Biochemist: What surface does this nanobody cover on its target, the surface-adhesin protein E-like domain-containing protein from Sphingopyxis sp. QXT-31? Both chains are numbered sequentially.

Target: MRAMMGMLAIAGAFGMAVPAMAQDWTFVTESDAGSVHYYDSASLKRSGGKVTFWSREDARNADVEDDYPLVSDALEEIDCAADKLRLIEIVDRDDQYQEVERFDFRSEVVWNAIAPNTVAASKRSAVCK

Starting nanobody: EVQLVESGGGLVQPGGSLRLSCAASGFTSSGHAMSWVRQAPGKGLEWVSYIIQRFGSINYADSVKGRFTISRDNSKNTLYLQMNSLRAEDTASYYCARMKSNPRTYDVWGQGTLVTVSS

In silico complex, binder last:
């Protein structure tokens, strides 16, 4: 009875199982090099005109060198009124989304101006309402 | 082979300017956090600046803010440090380095280029 039914992928003949998503990656933009940028809309936290959120860069099909991070998640904060952005944390991942490197900037609070026509500007437009 | 090569150091008078270059080979430097670090004669290493270009993140040591500017040319895989309003205390060997996982930890270093600020 147990026949190699591929239980994982098919969930039986009774319907396709749709994987439950713990996050909600919303498309933001595609860079000139072909990286696709998202933000996790489920991670948004708003306080005092600032918004904190996880973002993702997927460079797996981008025109970049082989050693460029395949996937990169970042915890970012945008001060929507001052039009500035800071990095809190970066997690670089492999093509199976496993962490390969992490940077923590919590002790180095630095706000950078958001330049026009950048990926950061697109993120600002997406998260600052 | 992963390599960083600095150039552009030399002798300059106080108040003068220099631009340092750091040519990267064997890896795509724009995909990494890159730093400038300096060492004055007989002193320890002092972090100067970093850039994480893919996130638009740039930072400077307080001692150089407003005088130094880090930048890069992706087409040349090259990092720059524009140094203006130079002072005697800026005299040092300047190194570019690739940042590793923890802040201010580096896994690739250049050979350094000497900057001397003197009358």
């Amino acid at each position: 009875m147990r026949a190699m039914m591929g239980m994982l992928a098919i969930a039986g003949a009774f319907g396709m199982a749709v994987p439950a998503m713990a996050q909600d990656w919303t498309f933001v933009t595609e860079s000139d090099a072909g990286s696709v940028h998202y933000y996790d809309s489920a991670s948004l936290k708003r306080s005092g005109g600032k918004v904190t959120f996880w973002s993702r860069e997927d460079a797996r099909n981008a025109d970049v060198e082989d050693d460029y991070p395949l996937v990169s998640d970042a915890l970012e904060e945008i001060d929507c009124a001052a039009d500035k952005l800071r990095l809190i944390e970066i997690v670089d991942r492999d093509d199976q989304y496993q962490e390969v490197e992490r940077f923590d900037f919590r002790s180095e609070v630095v706000w950078n101006a958001i330049a026009p026509n950048t990926v950061a500007a697109s993120k600002r437009s997406a998260v600052c309402k | 082979e992963v390599q960083l090569v600095e150039s552009g150091g030399g002798l300059v008078q106080p108040g003068g300017s220099l631009r340092l270059s750091c040519a990267a080979s064997g890896f795509t430097s724009s995909g990494h956090a890159m730093s400038w670090v300096r060492q004055a004669p007989g002193k320890g290493l002092e972090w100067v600046s970093y850039i994480i270009q893919r996130f638009g993140s740039i930072n400077y040591a307080d001692s150089v803010k407003g005088r130094f500017t880090i930048s890069r040319d992706n087409s040349k895989n090259t990092l720059y440090l524009q140094m203006n309003s130079l002072r005697a205390e800026d005299t040092a060997s300047y190194y570019c380095a690739r940042m590793k996982s923890n802040p201010r930890t580096y896994d690739v270093w250049g050979q350094g280029t000497l900057v001397t600020v003197s009358s």

Structural biologist: It covers several strands and nearby loops, where target residues A74, L87, I90, F103 and F105 offer hydrophobic surface and E65, D67, D92, E101 and E108 supply negative charge. The binder's CDR1 meets the loop around target D67, CDR2 lies across the strands, and CDR3 pairs with target E101 and E108. All structures and binding effects here are computed, and none has been tested experimentally.

Biochemist: What happens with S57G+N102F?

Structural biologist: Binder S57 in CDR2 rests against target L87, while binder N102 in CDR3 has no consistent partner. Predicted affinity is much lower, and the variant has no reliable placement on the target. Glycine may loosen CDR2, or phenylalanine may crowd CDR3, but their effects cannot be separated.

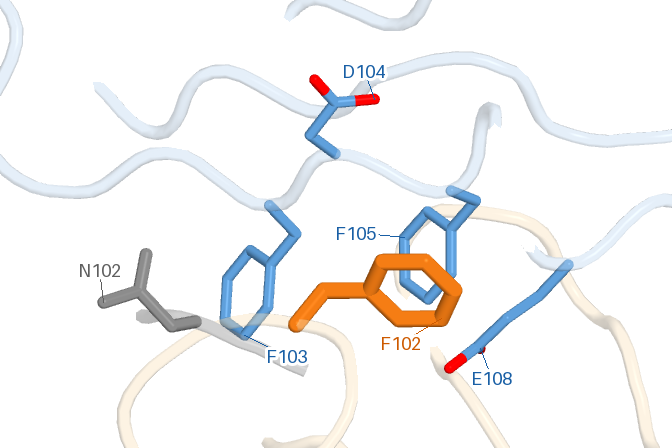
N102F is shown with the variant laid onto the earlier pose, the old side chain gray, the new one orange, and target F103, D104, F105 and E108 blue. Dashes in these pictures mark polar contacts in a single prediction; the discussion ignores those that don't recur across predictions.

Biochemist: And R54T?

Structural biologist: Binder R54 in CDR2 lies against target Y68, hydrogen-bonds to S72 and forms a salt bridge with D92. The variant is a much poorer predicted binder, with an uncertain pose. Short, neutral threonine probably cannot replace arginine's reach and charge.

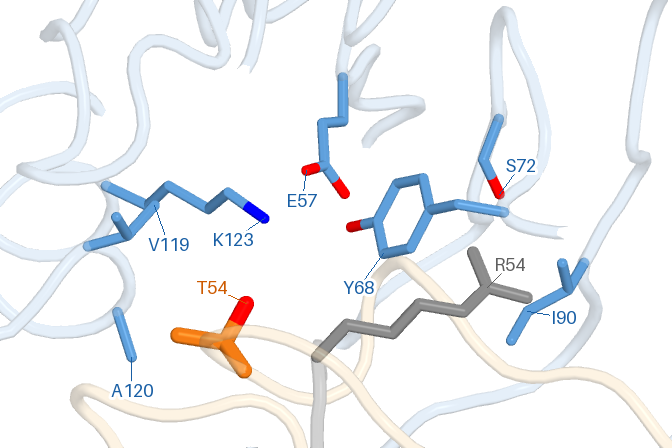
R54T is shown near target Y68, S72 and I90.

Biochemist: What about F55W, next door?

Structural biologist: Binder F55 sits on target A74, L87 and I90. With tryptophan, predicted affinity is lower. The larger ring keeps those partners and spreads to others, including polar target residues S55, E57, S72 and E76. It may overrun the hydrophobic patch and cover groups that prefer water.

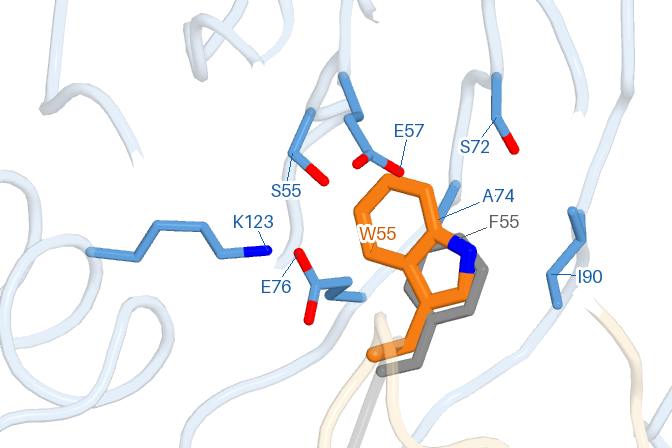
F55W is shown among target E57, S72, A74, E76 and I90.

Biochemist: How does G31L+R54Y fare?

Structural biologist: Binder G31 in CDR1 only grazes target Y68 and P69, while binder R54 engages target Y68, S72 and D92. Predicted affinity is far lower, and no dependable pose emerges. Losing arginine's charge is a plausible cause, although both changes could contribute.

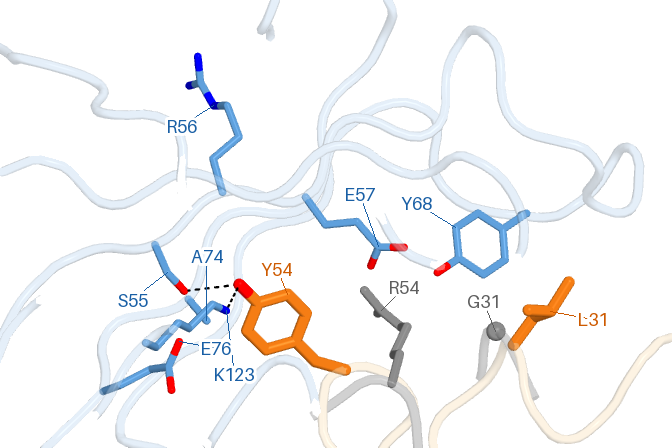
G31L+R54Y is shown with target E57, Y68, A74 and E76.

Biochemist: What does G31T+S101I do?

Structural biologist: Binder G31 lightly contacts target Y68 and P69, and binder S101 in CDR3 brushes target E101, R102 and F103. This is a much poorer predicted binder that cannot be placed reliably. Both new side chains branch close to the backbone and might restrict their loops, but neither can be singled out.

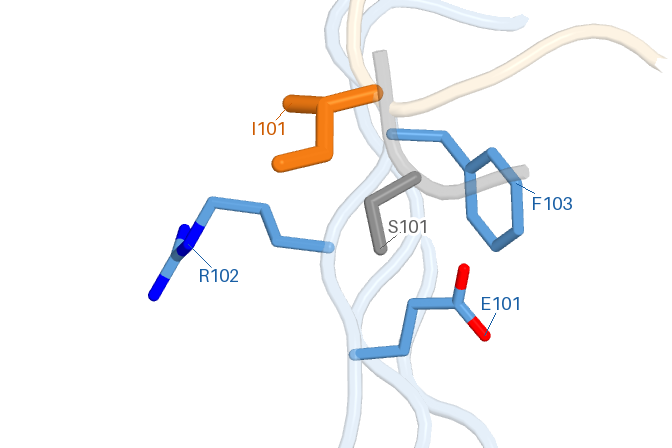
S101I is shown beside target E101, R102 and F103.

Biochemist: And F55M?

Structural biologist: The binder's F55 ring covers target A74, L87 and I90. Methionine gives much lower predicted affinity and leaves the pose unresolved. Taken with the tryptophan variant, this suggests that the patch suits phenylalanine's particular size and flat shape.

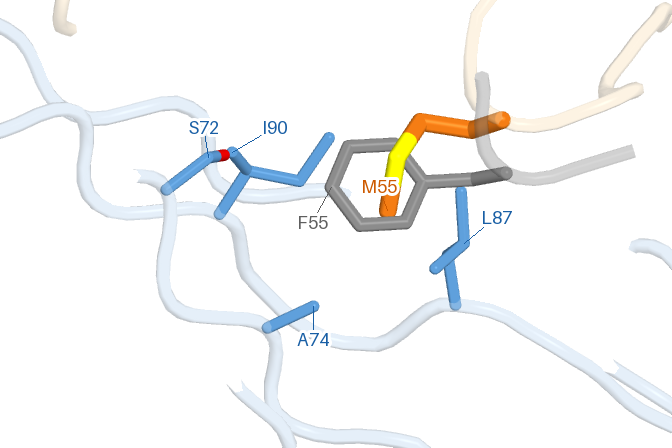
F55M is shown with target S72, A74, L87 and I90.

Biochemist: What about G31L alone?

Structural biologist: Binder G31 skims target Y68 and P69, and replacing it lowers predicted affinity. Leucine settles against target D67 and Y68, but shielding a carboxylate or losing glycine's backbone freedom may outweigh that contact. The loss is smaller than with G31L+R54Y, suggesting that R54Y adds its own cost.

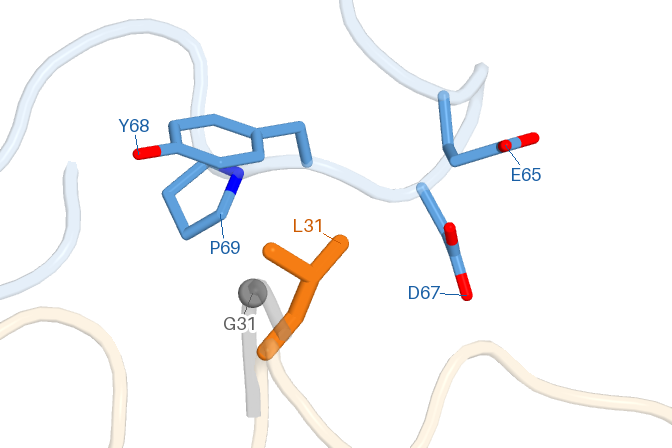
G31L is shown beside target E65, D67, Y68 and P69.

Biochemist: How does R54H compare?

Structural biologist: Binder R54 reaches target Y68, S72 and D92. Histidine makes a far poorer predicted binder, without a trustworthy pose. Being shorter and mostly neutral, it probably cannot maintain the salt bridge. The starting nanobody remains the best design so far.

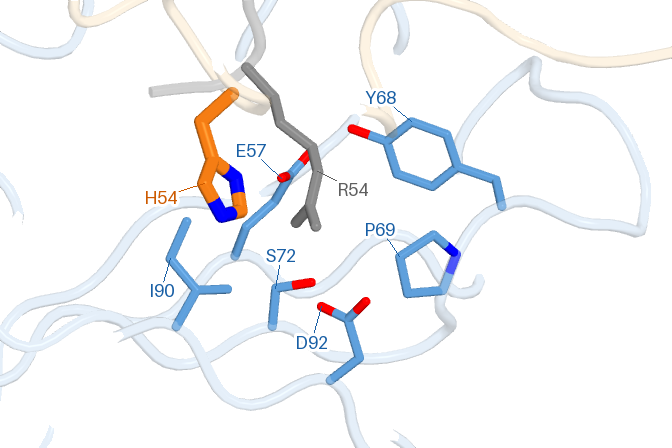
R54H is shown among target Y68, P69, S72 and D92.

Biochemist: What happens with S57T?

Structural biologist: Binder S57 lies against target L87. Predicted affinity is higher, and this becomes the best design so far. Threonine makes only light contact with target L87 and N112, so the contacts do not explain the gain. Its branched side chain may steady the local backbone.

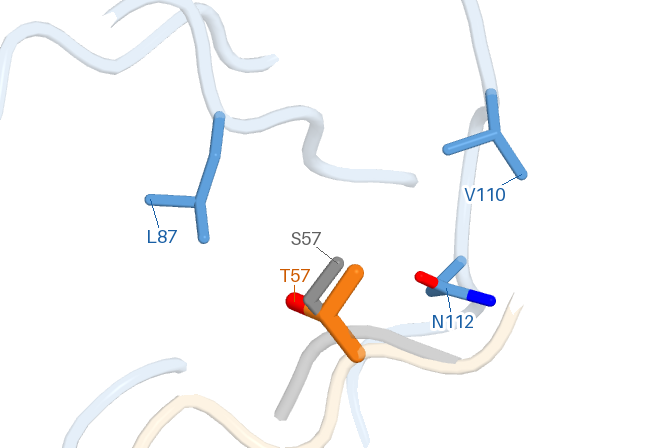
S57T is shown near target L87, V110 and N112.

Biochemist: And adding G56A?

Structural biologist: Binder G56 in CDR2 just reaches target N112. The variant is a better predicted binder, so G56A is kept alongside S57T. Alanine only brushes target N112 and A120, but elsewhere binder H32 gains a hydrogen bond to target D67, binder Y50 gains one to target E108, and binder I52 meets target L87. A backbone hydrogen bond between binder S101 and target D104 is lost. Alanine may stiffen CDR2 and subtly adjust the fit.

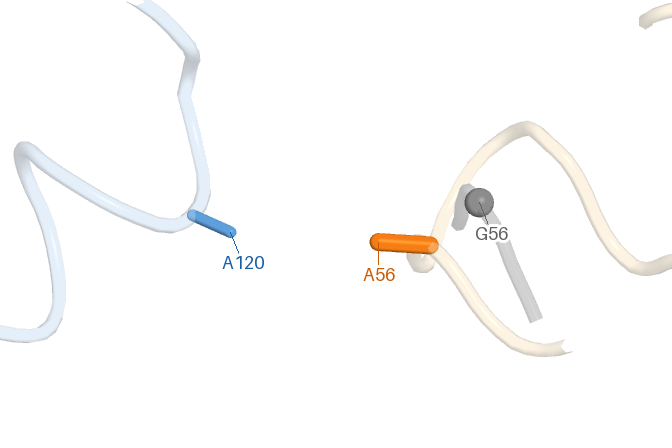
G56A is shown with target A120.

Biochemist: What does S101G do?

Structural biologist: In the best design so far, binder S101 has a backbone hydrogen bond to target E101. Glycine raises predicted affinity and is carried forward. It keeps that bond and restores the backbone-to-backbone bond with target D104, perhaps because removing the side chain lets the chains align more easily.

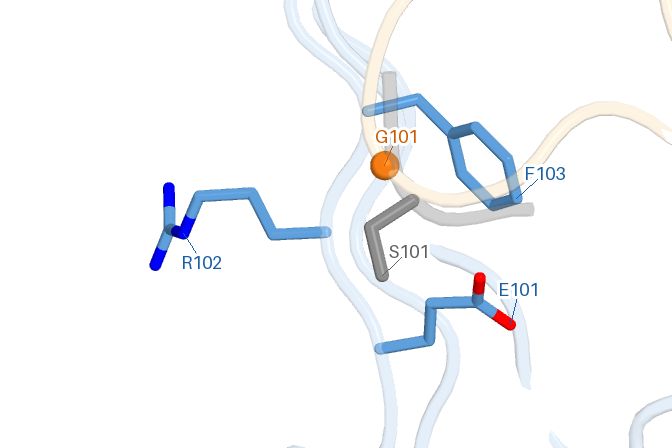
S101G is shown beside target E101, R102 and F103.

Biochemist: How about F27L+M99I?

Structural biologist: Binder F27 in CDR1 grazes target D67, and binder M99 in CDR3 presses against target F103 and F105. Together the changes give higher predicted affinity, and both join the best design so far. Leucine still only grazes its partner, while isoleucine touches the rings more lightly than methionine. The contacts offer no clear explanation, and neither change can take the credit alone.

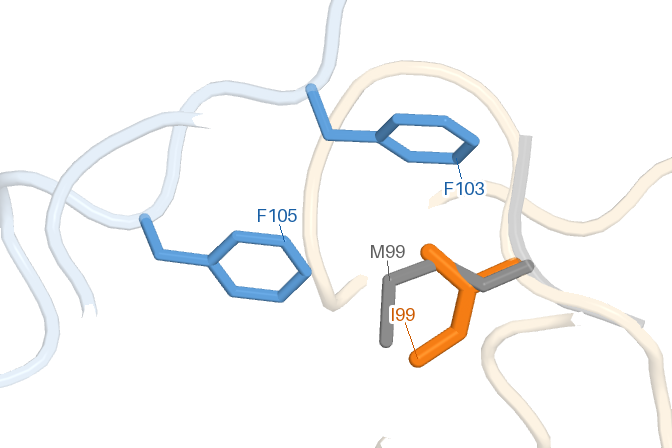
M99I is shown with target F103 and F105.

Biochemist: And Y50R?

Structural biologist: Binder Y50 in CDR2 rests on target F105 and E108 and hydrogen-bonds to the latter. Predicted affinity is much lower. Arginine retains contact with target F105 and forms a salt bridge with E108, but binder T57 loses its packing against target L87, and binder N59 loses its hydrogen bond to target E108. The new charge pair apparently cannot compensate for the ring and the surrounding network.

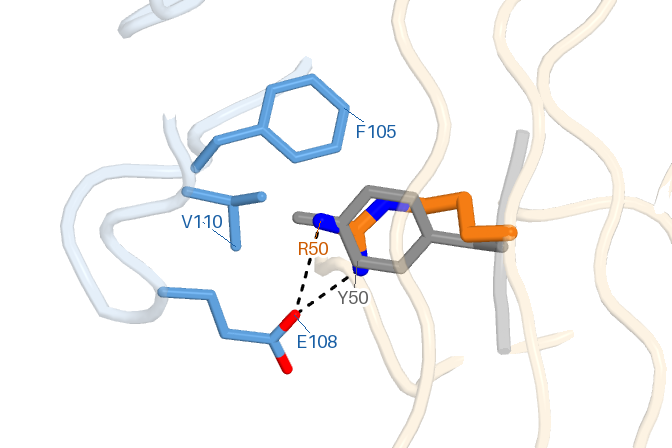
Y50R is shown near target F105, E108 and V110.

Biochemist: What comes of T28K+I52L?

Structural biologist: Binder T28 in CDR1 touches target E65 and hydrogen-bonds to D67 through backbone and side chain. Binder I52 in CDR2 contacts target L87 and F105. The variant is a poorer predicted binder, and its pose shifts.

Lysine forms a salt bridge with target D63 and, along with binder S29, engages target V64 and E65. Leucine keeps only target F105. Meanwhile, binder H32, Y50 and R54 lose their respective links to target D67, F105 and D92. The new contacts may draw the binder away from more useful ones, though either change could be responsible.

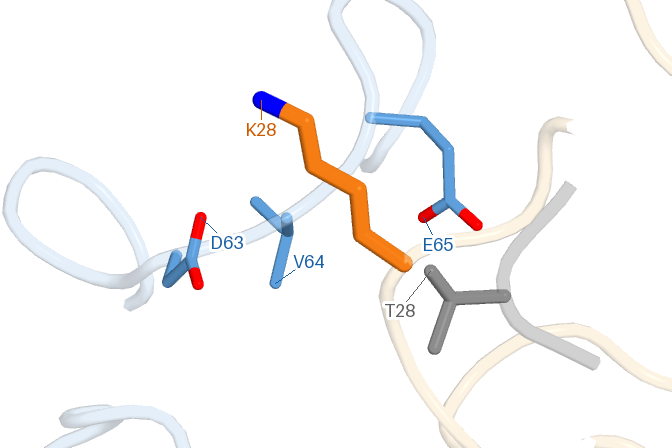
T28K is shown with target D63, V64 and E65, with the old binder laid onto the new pose.

Biochemist: What about G101L?

Structural biologist: Binder G101 pairs its backbone with that of target D104. With leucine, predicted affinity is far lower. The side chain lies on target F103, and binder R98 gains a salt bridge with target D67. However, binder T28 loses its hydrogen bonds to that aspartate, and binder Y50 comes off target F105. Bulk here probably disturbs the close approach of CDR3, consistent with S101G and the variant containing S101I.

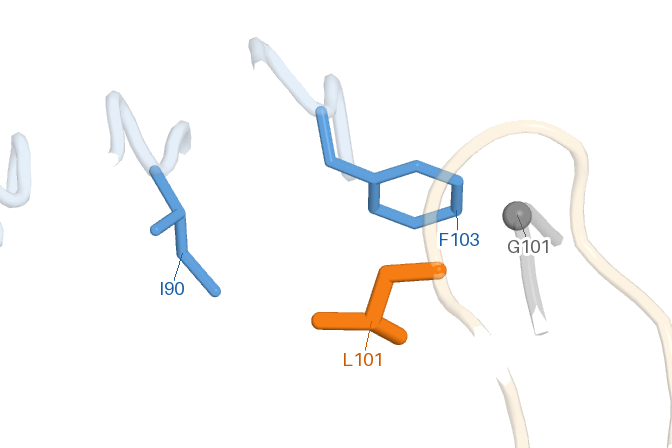
G101L is shown with target I90 and F103, with the old binder laid onto the new pose.

Biochemist: How does I99P fare?

Structural biologist: Binder I99 lightly touches target F103 and F105. Proline makes a poorer predicted binder. It skims target E101 and F103, while binder Y50 loses its hold on target E108 and binder I52 trades target L87 for I90. Proline's constrained backbone may reshape CDR3, with effects that spread to CDR2.

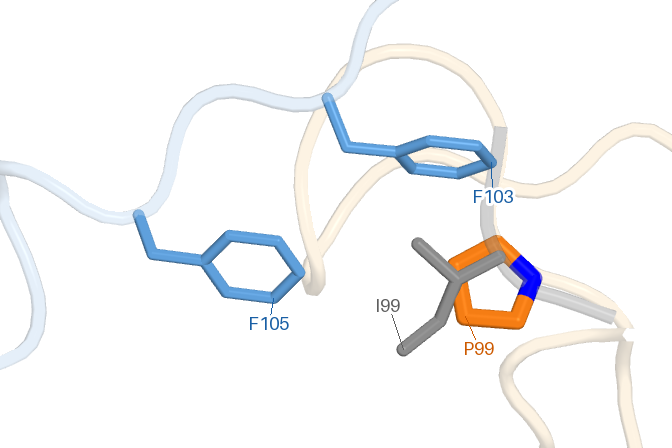
I99P is shown beside target F103 and F105.

Biochemist: And S30Q?

Structural biologist: Binder S30 in CDR1 makes glancing contact with target Y68. Predicted affinity is essentially unchanged, so serine stays. Glutamine touches the same residue just as lightly, suggesting that this position contributes little.

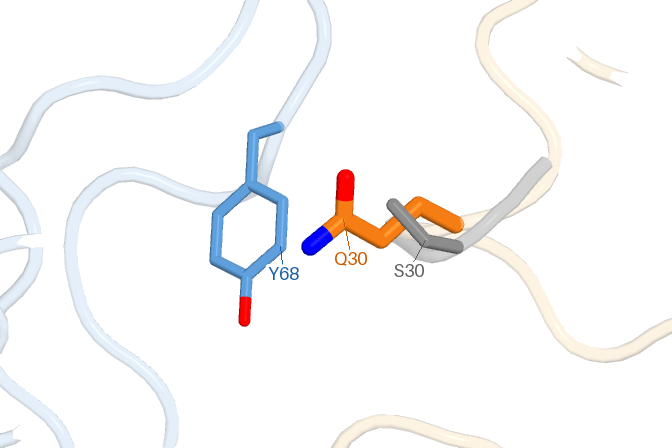
S30Q is shown near target Y68.

Biochemist: What happens with R54L+F55M?

Structural biologist: Binder R54 now lies against target P69 while bonding to S72 and D92, and binder F55 covers target A74, L87 and I90. Predicted affinity is much lower. In a shifted pose, leucine meets target E57, S72 and I90, and methionine meets target E76, L85 and L87. Binder A33 gains contact with target F103, but binder T28 lets go of target E65 and D67. Losing both the salt bridge and the ring probably unseats CDR2, in keeping with the single changes at these positions.

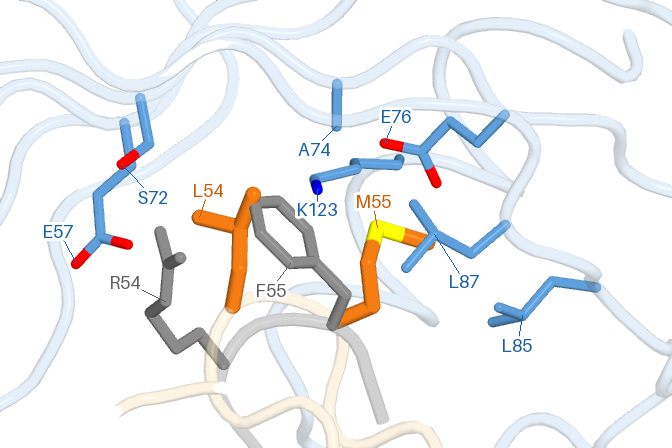
R54L+F55M is shown among target E57, S72, E76, L85 and L87.

Biochemist: Which design is best overall?

Structural biologist: The one carrying F27L+G56A+S57T+M99I+S101G, a far better predicted binder than the start, with a confidently modelled interface.

Final nanobody: EVQLVESGGGLVQPGGSLRLSCAASGLTSSGHAMSWVRQAPGKGLEWVSYIIQRFATINYADSVKGRFTISRDNSKNTLYLQMNSLRAEDTASYYCARIKGNPRTYDVWGQGTLVTVSS

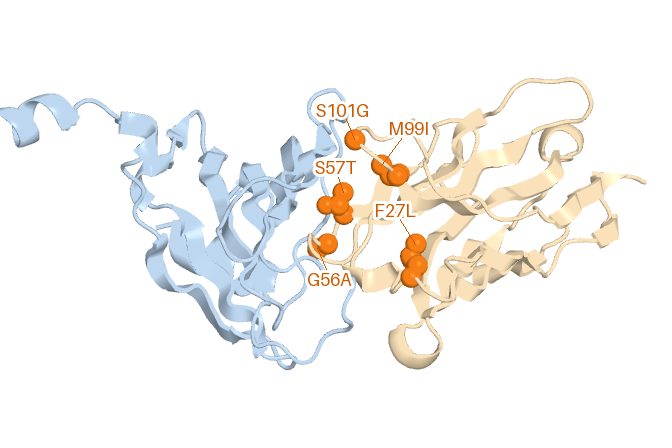
The final complex is shown with the target pale blue, the binder pale orange, and side chains that differ from the start as orange spheres.

Biochemist: So what does this target want from a binder?

Structural biologist: In CDR2, the predictions favor binder R54, whose long, positive side chain reaches target S72 and D92, and binder F55, whose ring fits target A74, L87 and I90. They also favor small alanine at binder position 56, threonine at 57, and tyrosine at 50 against target F105 and E108.

In CDR1, the binder's polar T28 and H32 hydrogen-bond to target D67. In CDR3, glycine is favored at binder position 101, allowing backbone pairing with target D104. Binder K100 and R104 form modelled salt bridges with target E101 and E108, although no variant tests them, and binder L27 and I99 are supported only as a pair.

The predictions argue against replacing binder R54 or F55, adding bulk at 31 or 101, or placing proline at 99. Even on this acidic surface, they favor preserving the existing hydrogen bonds and hydrophobic fit over gaining a salt bridge at their expense.